# Shaping a nanobody against an Aspergillus CBM-cenC domain

The target was a CBM-cenC domain-containing protein from Aspergillus, and the sequence used may represent a single domain of it.

Target sequence: MSTSGCNILSNPSFETGSLSPWFTTASDVARVTTATPAYTGTYSLDLTTAIDNSPNSFSQTLSNLNRSTTYDFSMQVKPSVSGAEFCHIAAYLGLNTTSDSIATADLEPSDQWTAVTGLFTASRSADVLTISAACTSPDNSYTWQVYFDEIVVQRSGCSD

Starting nanobody: EVQLLESGGGLVQPGGSLRLSCAASGFTVGHYGMSWVRQAPGKGPEWVSGIAAYMDKTYYADSVQGRFTISRDNSKNTLYLQMNSLRAEDTAVYYCARTLWVQVSPGGLKPKELSRGQGTLVTVSS

The site lay mostly across β-strands of the target, with loops at its edges. It offered the rings of Phe86 and His88, the acidic Glu85, Asp106 and Glu108, and small polar residues such as Asn53, Thr117 and Thr136. The nanobody met it with all three binding loops, CDR1, CDR2 and CDR3.

All structures and binding effects described here were computed, not measured. Residues are numbered sequentially along each chain, not by an antibody scheme. Every change was made to the binder, starting from the best design so far, called the template.

## Trial 1: His31Ser, Ala53Pro, Tyr54Arg

In CDR1, binder His31 rested against target Asn53. In CDR2, Ala53 touched target Phe86 and His88, while Tyr54 lay against target Asn53, Pro55, His88 and Ala134 and hydrogen-bonded to Thr136 and the Asn53 backbone.

The variant came out behind in the prediction. It had no reliable placement on the target, so contacts could not show which change was responsible.

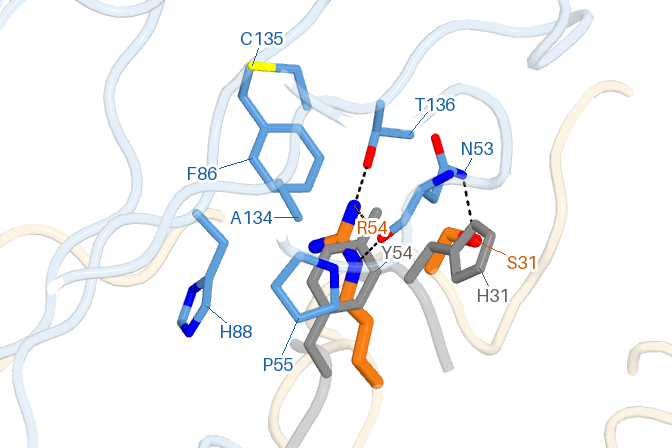
Tyr54Arg and His31Ser, with old side chains in gray, new ones in orange, and target residues including Asn53, His88 and Thr136 in blue. Throughout, dashed lines are the polar contacts of just the one model drawn; the description keeps to bonds found in a majority of the models.

## Trial 2: His31Leu, Tyr59Leu, Arg98Asn

Each loop received one change. Binder His31 had touched target Asn53, Tyr59 had grazed target Thr104, and Arg98 had formed a salt bridge with target Glu85.

Together the changes were predicted to destabilize the complex greatly, and no dependable binding arrangement emerged. Neutral asparagine cannot make a salt bridge, which may account for part of the loss.

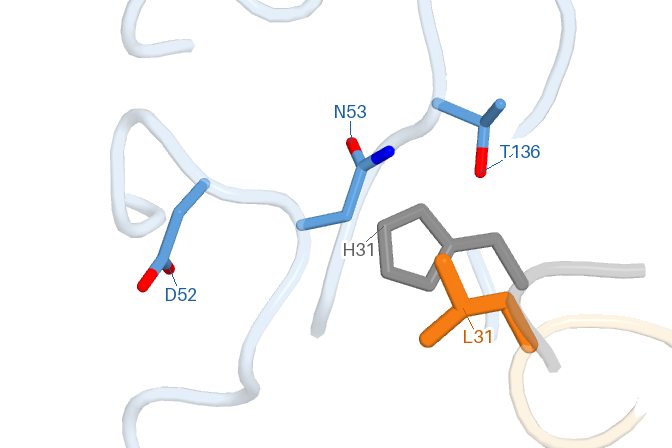
His31Leu beside target Asp52, Asn53 and Thr136.

## Trial 3: Tyr32Trp, Tyr54Thr, Pro106Ser

Binder Tyr32, in CDR1, hydrogen-bonded to target Glu85 and leaned on Phe86 and Thr136. Binder Tyr54 covered the patch around target His88, and Pro106 in CDR3 touched target Thr117.

This design fell far behind in the prediction and could not be placed with confidence. A bulkier ring at 32 and the loss of a ring at 54 were both plausible causes, but neither was tested alone.

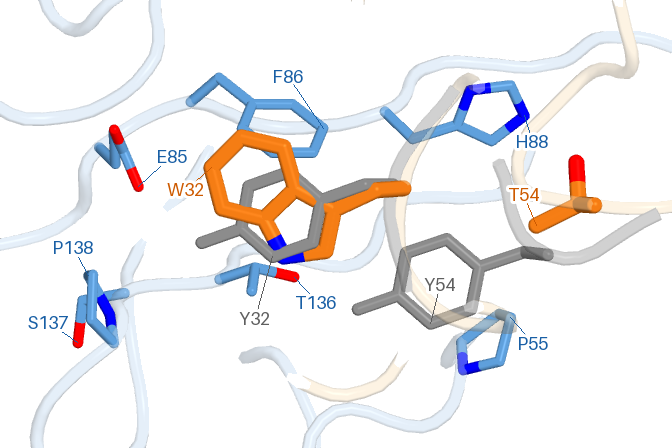
Tyr54Thr and Tyr32Trp laid onto the template's pose, near target Glu85, Phe86, His88 and Thr136.

## Trial 4: Tyr54Phe

This change removed only the hydroxyl from binder Tyr54, the residue that hydrogen-bonded to target Thr136 and the Asn53 backbone.

It was predicted to stabilize the complex, and the variant became the template. Phe54 kept the ring against target Asn53, His88 and Ala134, but lost both hydrogen bonds and the Pro55 contact. The ring therefore seemed to matter more than the hydroxyl here, although the contacts did not explain the gain.

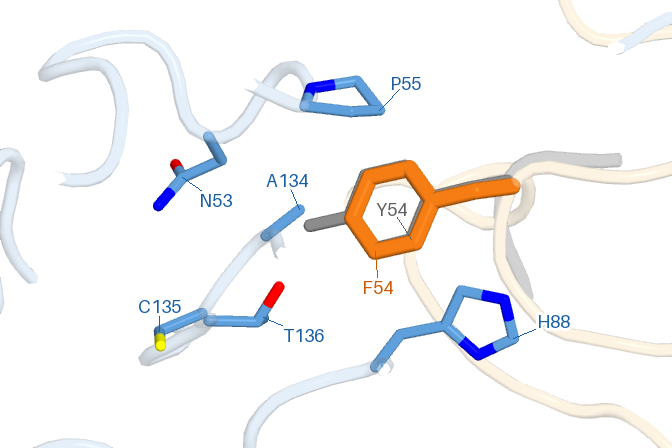
Tyr54Phe among target Asn53, Pro55, His88, Ala134 and Thr136.

## Trial 5: Trp101Phe, Gln103Glu, Ser105Leu

All three changes lay in CDR3. Binder Trp101 bonded through its backbone to target Asp106, Gln103 touched target Val116 and hydrogen-bonded to the Thr117 backbone, and binder Ser105 had no consistent partner.

The variant came out ahead in the prediction, and all three changes were carried forward. Phe101 retained the backbone bonds. Glu103 now lay against target Thr104 and hydrogen-bonded to it, in part backbone to backbone, while Leu105 settled on target Gly118 and Leu119. Elsewhere, binder Val102 gained contact with target Ala105, and binder Lys57 bonded to target Ser101.

The loop probably paired better with the target strand, with leucine adding a nonpolar anchor, but the credit belonged to the group.

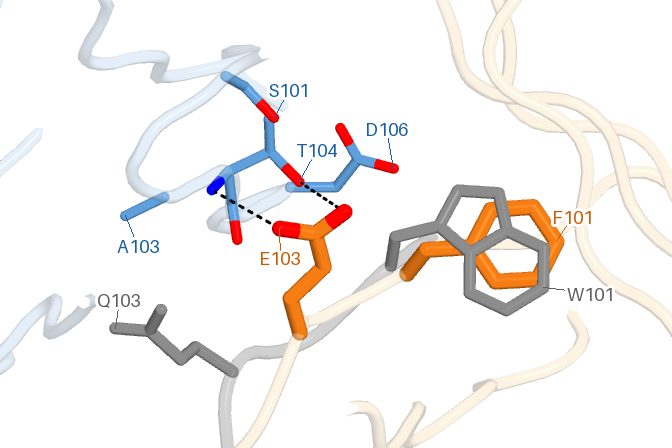
Gln103Glu and Trp101Phe near target Ser101, Ala103, Thr104 and Asp106, with the old binder laid onto the new pose.

## Trial 6: Arg98Gln

At the base of CDR3, binder Arg98 paired its positive charge with target Glu85.

Replacing it was predicted to destabilize the complex. Gln98 found no lasting contact, and binder Tyr32 no longer pressed against target Glu85. The shorter, neutral side chain apparently could not replace a salt bridge that may also have positioned the glutamate.

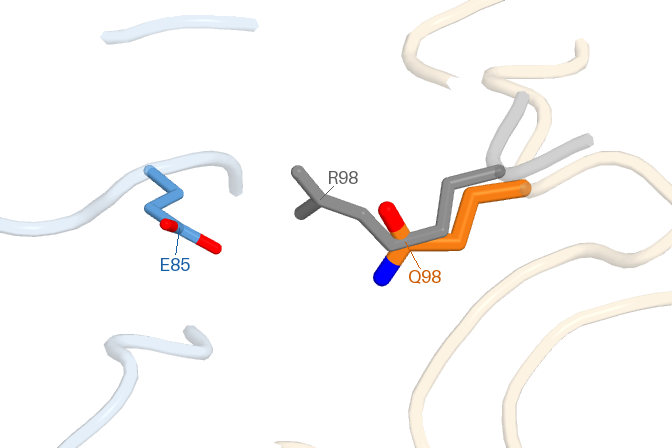
Arg98Gln and target Glu85.

## Trial 7: Tyr59Thr, Leu100Trp, Glu103Gln

Binder Tyr59 only brushed target Thr104, whereas Glu103 was hydrogen-bonded to it. Binder Leu100 sat among target Phe86, Asp106 and Glu108.

The prediction put this variant far behind, with the nanobody in a different pose. Trp100 lay against target Phe86, Cys87, Cys135 and Thr136, Gln103 merely skimmed target Thr104 and Asp106, and Thr59 had no steady partner. The large indole may not have fitted leucine's space, though the other changes could also have contributed.

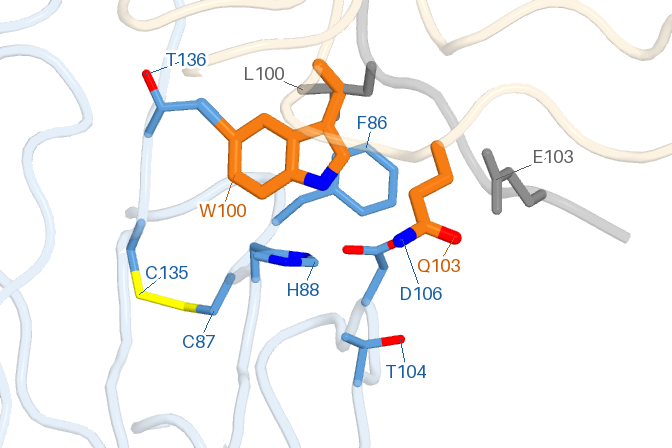
Leu100Trp and Glu103Gln near target Phe86, Thr104, Asp106 and Thr136, with the old binder laid onto the new pose.

## Trial 8: Tyr32Lys

In the template, binder Tyr32 lay against target Glu85, Phe86 and Thr136 and hydrogen-bonded to the glutamate.

Lysine was predicted to destabilize the complex severely, leaving no trustworthy pose. A positive charge near an acid can be favorable, but a flexible chain was probably a poor substitute for a flat ring holding a hydroxyl in place.

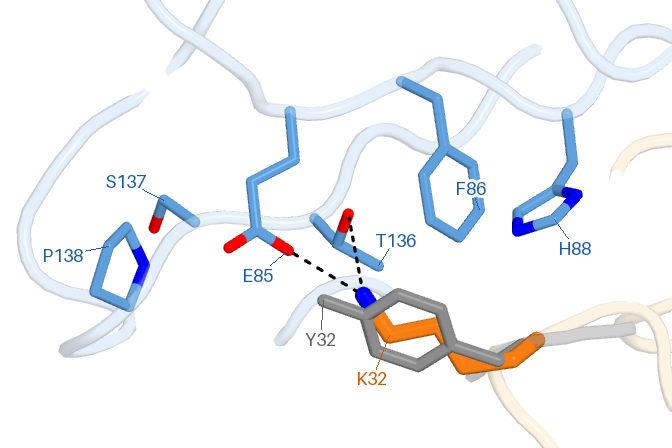
Tyr32Lys near target Glu85, Phe86, His88 and Thr136.

## Trial 9: Tyr32Gln

The same tyrosine, spanning target Glu85, Phe86 and Thr136, was changed to a neutral amide.

The design came out far behind in the prediction. Gln32 touched only target Phe86. Binder Phe54 and Met55 picked up contacts, but Ala53 lost its packing with target Phe86, as did Glu103 with target Thr104. The ability to hydrogen-bond seemed insufficient without tyrosine's reach and shape.

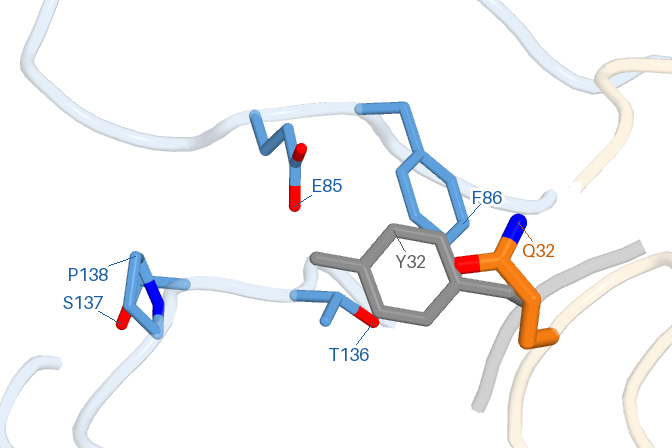
Tyr32Gln beside target Glu85, Phe86 and Thr136.

## Trial 10: Val102Pro

Binder Val102 rested on target Ala105, between the two CDR3 residues that paired with the target backbone.

A large destabilization was predicted. Pro102 hardly reached target Ala105 and Asp106, and binder Glu103 traded its hydrogen bonds with target Thr104 for bonds with Thr117. Proline restricts backbone geometry and lacks an amide hydrogen, so it likely disrupted the strand-like pairing.

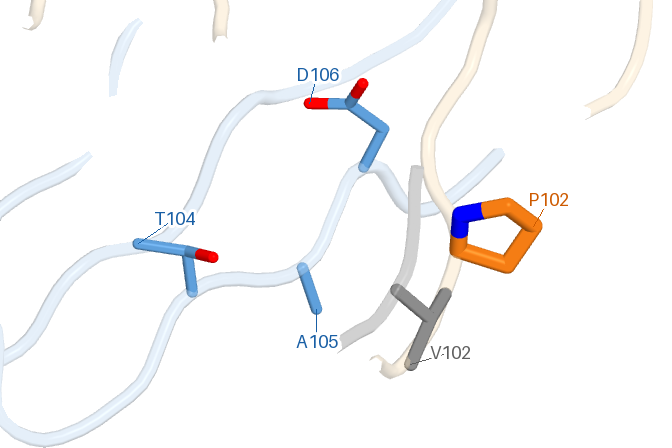
Val102Pro alongside target Thr104, Ala105 and Asp106.

## Trial 11: Tyr32Phe

This change kept the binder ring that lay on target Phe86 and Thr136 and removed the hydroxyl that bonded to Glu85.

In the prediction the variant landed far behind the template, with no convincing placement. Since only an oxygen differed, the hydrogen bond to target Glu85 appeared to be central to this position.

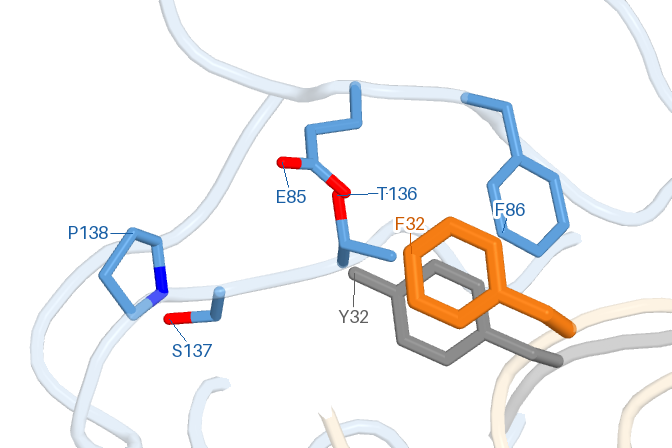
Tyr32Phe with target Glu85, Phe86 and Thr136.

## Trial 12: Phe54Tyr

Binder Phe54 touched target Asn53, His88 and Ala134. This change restored the starting residue, now alongside the altered CDR3.

It came out ahead in the prediction and gave the new template. Tyr54 kept the ring contacts and regained its hydrogen bond to target Thr136, while binder Met55 gained contact with target Thr97.

Trial 4 had favored the opposite swap. The new CDR3 may have seated the nanobody so that the hydroxyl became useful, which suggests that a substitution is worth retesting once other loops have changed.

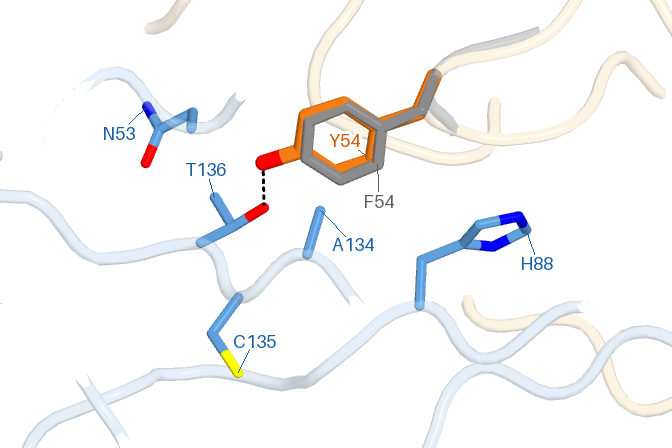
Phe54Tyr among target Asn53, His88, Ala134 and Thr136.

## Trial 13: Tyr32Phe, Tyr54Phe, Lys57Glu

Binder Tyr32 and Tyr54 hydrogen-bonded to target Glu85 and Thr136, respectively. Lys57 in CDR2 touched target Ser99 and bonded to Ser101.

The combination was predicted to destabilize the complex greatly. Phe32 retained only target Phe86, although Phe54 spread over more of the surface and Glu57 still bonded to target Ser101. Binder His31 and Ala53 lost their backbone bonds to target Thr136 and His88, and CDR3 gave up target Ala105 while gaining bonds to Thr117. Given trial 11, Tyr32Phe was a likely contributor, though its share could not be separated.

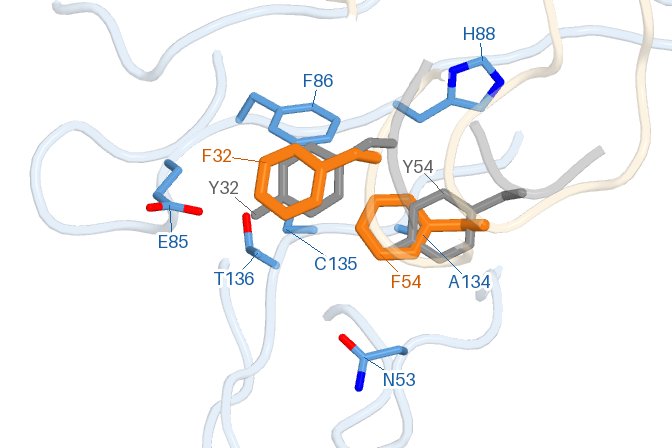
Tyr54Phe and Tyr32Phe near target Asn53, Glu85, Phe86, His88 and Thr136.

## Trial 14: Tyr54Ala, Val102Ile, Leu114Ile

Binder Tyr54 covered target Asn53, His88 and Ala134. In CDR3, Val102 met target Ala105, and Leu114 lightly touched target Glu85.

This variant trailed far behind in the prediction, and its position on the target was uncertain. Removing the ring at 54 was the most drastic change and a plausible cause, but the two isoleucines were not ruled out.

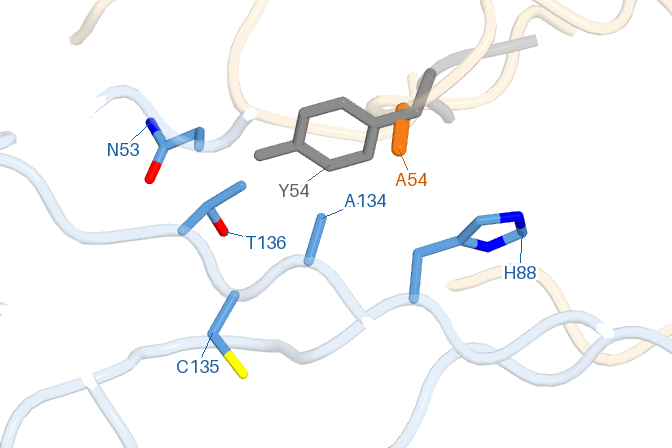
Tyr54Ala facing target Asn53, His88, Ala134 and Thr136.

## Trial 15: Leu105Val

Binder Leu105 lay across target Thr117, Gly118 and Leu119.

Valine came out behind in the prediction, so leucine stayed. Val105 touched the same residues, leaving no lost partner to explain the result. Its shorter, β-branched side chain may have covered them less snugly.

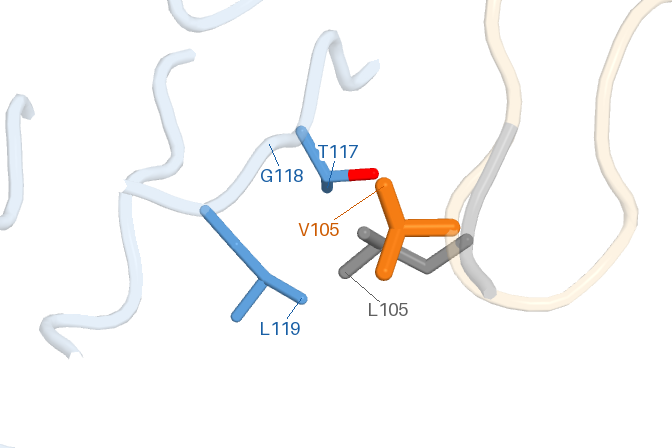
Leu105Val against target Thr117, Gly118 and Leu119.

## The resulting design

The best design was the template from trial 12, which came out far ahead of the starting nanobody in the prediction and had a confidently modelled interface. It differed from the start only by Trp101Phe, Gln103Glu and Ser105Leu.

Final sequence: EVQLLESGGGLVQPGGSLRLSCAASGFTVGHYGMSWVRQAPGKGPEWVSGIAAYMDKTYYADSVQGRFTISRDNSKNTLYLQMNSLRAEDTAVYYCARTLFVEVLPGGLKPKELSRGQGTLVTVSS

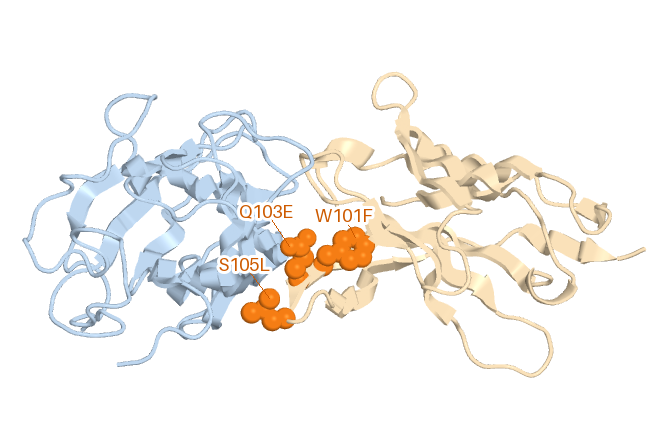
The whole final complex, with the target in pale blue, the binder in pale orange, and side chains that differ from the start as orange spheres.

## What this target wanted from a binder

Around target Glu85, the predictions favored tyrosine at binder position 32, supplying both ring and hydroxyl, and arginine at 98, supplying a salt bridge. Lysine, glutamine and even phenylalanine at 32 each fell far behind, and glutamine at 98 was also unfavorable.

Against target Asn53, His88 and Ala134, they favored an aromatic ring at binder position 54, with tyrosine preferred once CDR3 had changed. Arginine, threonine and alanine there appeared only in losing combinations.

Along target Thr104 to Asp106, they favored a CDR3 able to pair backbone to backbone, as Phe101, Val102 and Glu103 did together. Binder position 105 did better with leucine than valine over target Thr117 to Leu119. The predictions argued against proline at binder position 102 and, less certainly because it was never tested alone, against tryptophan in place of Leu100.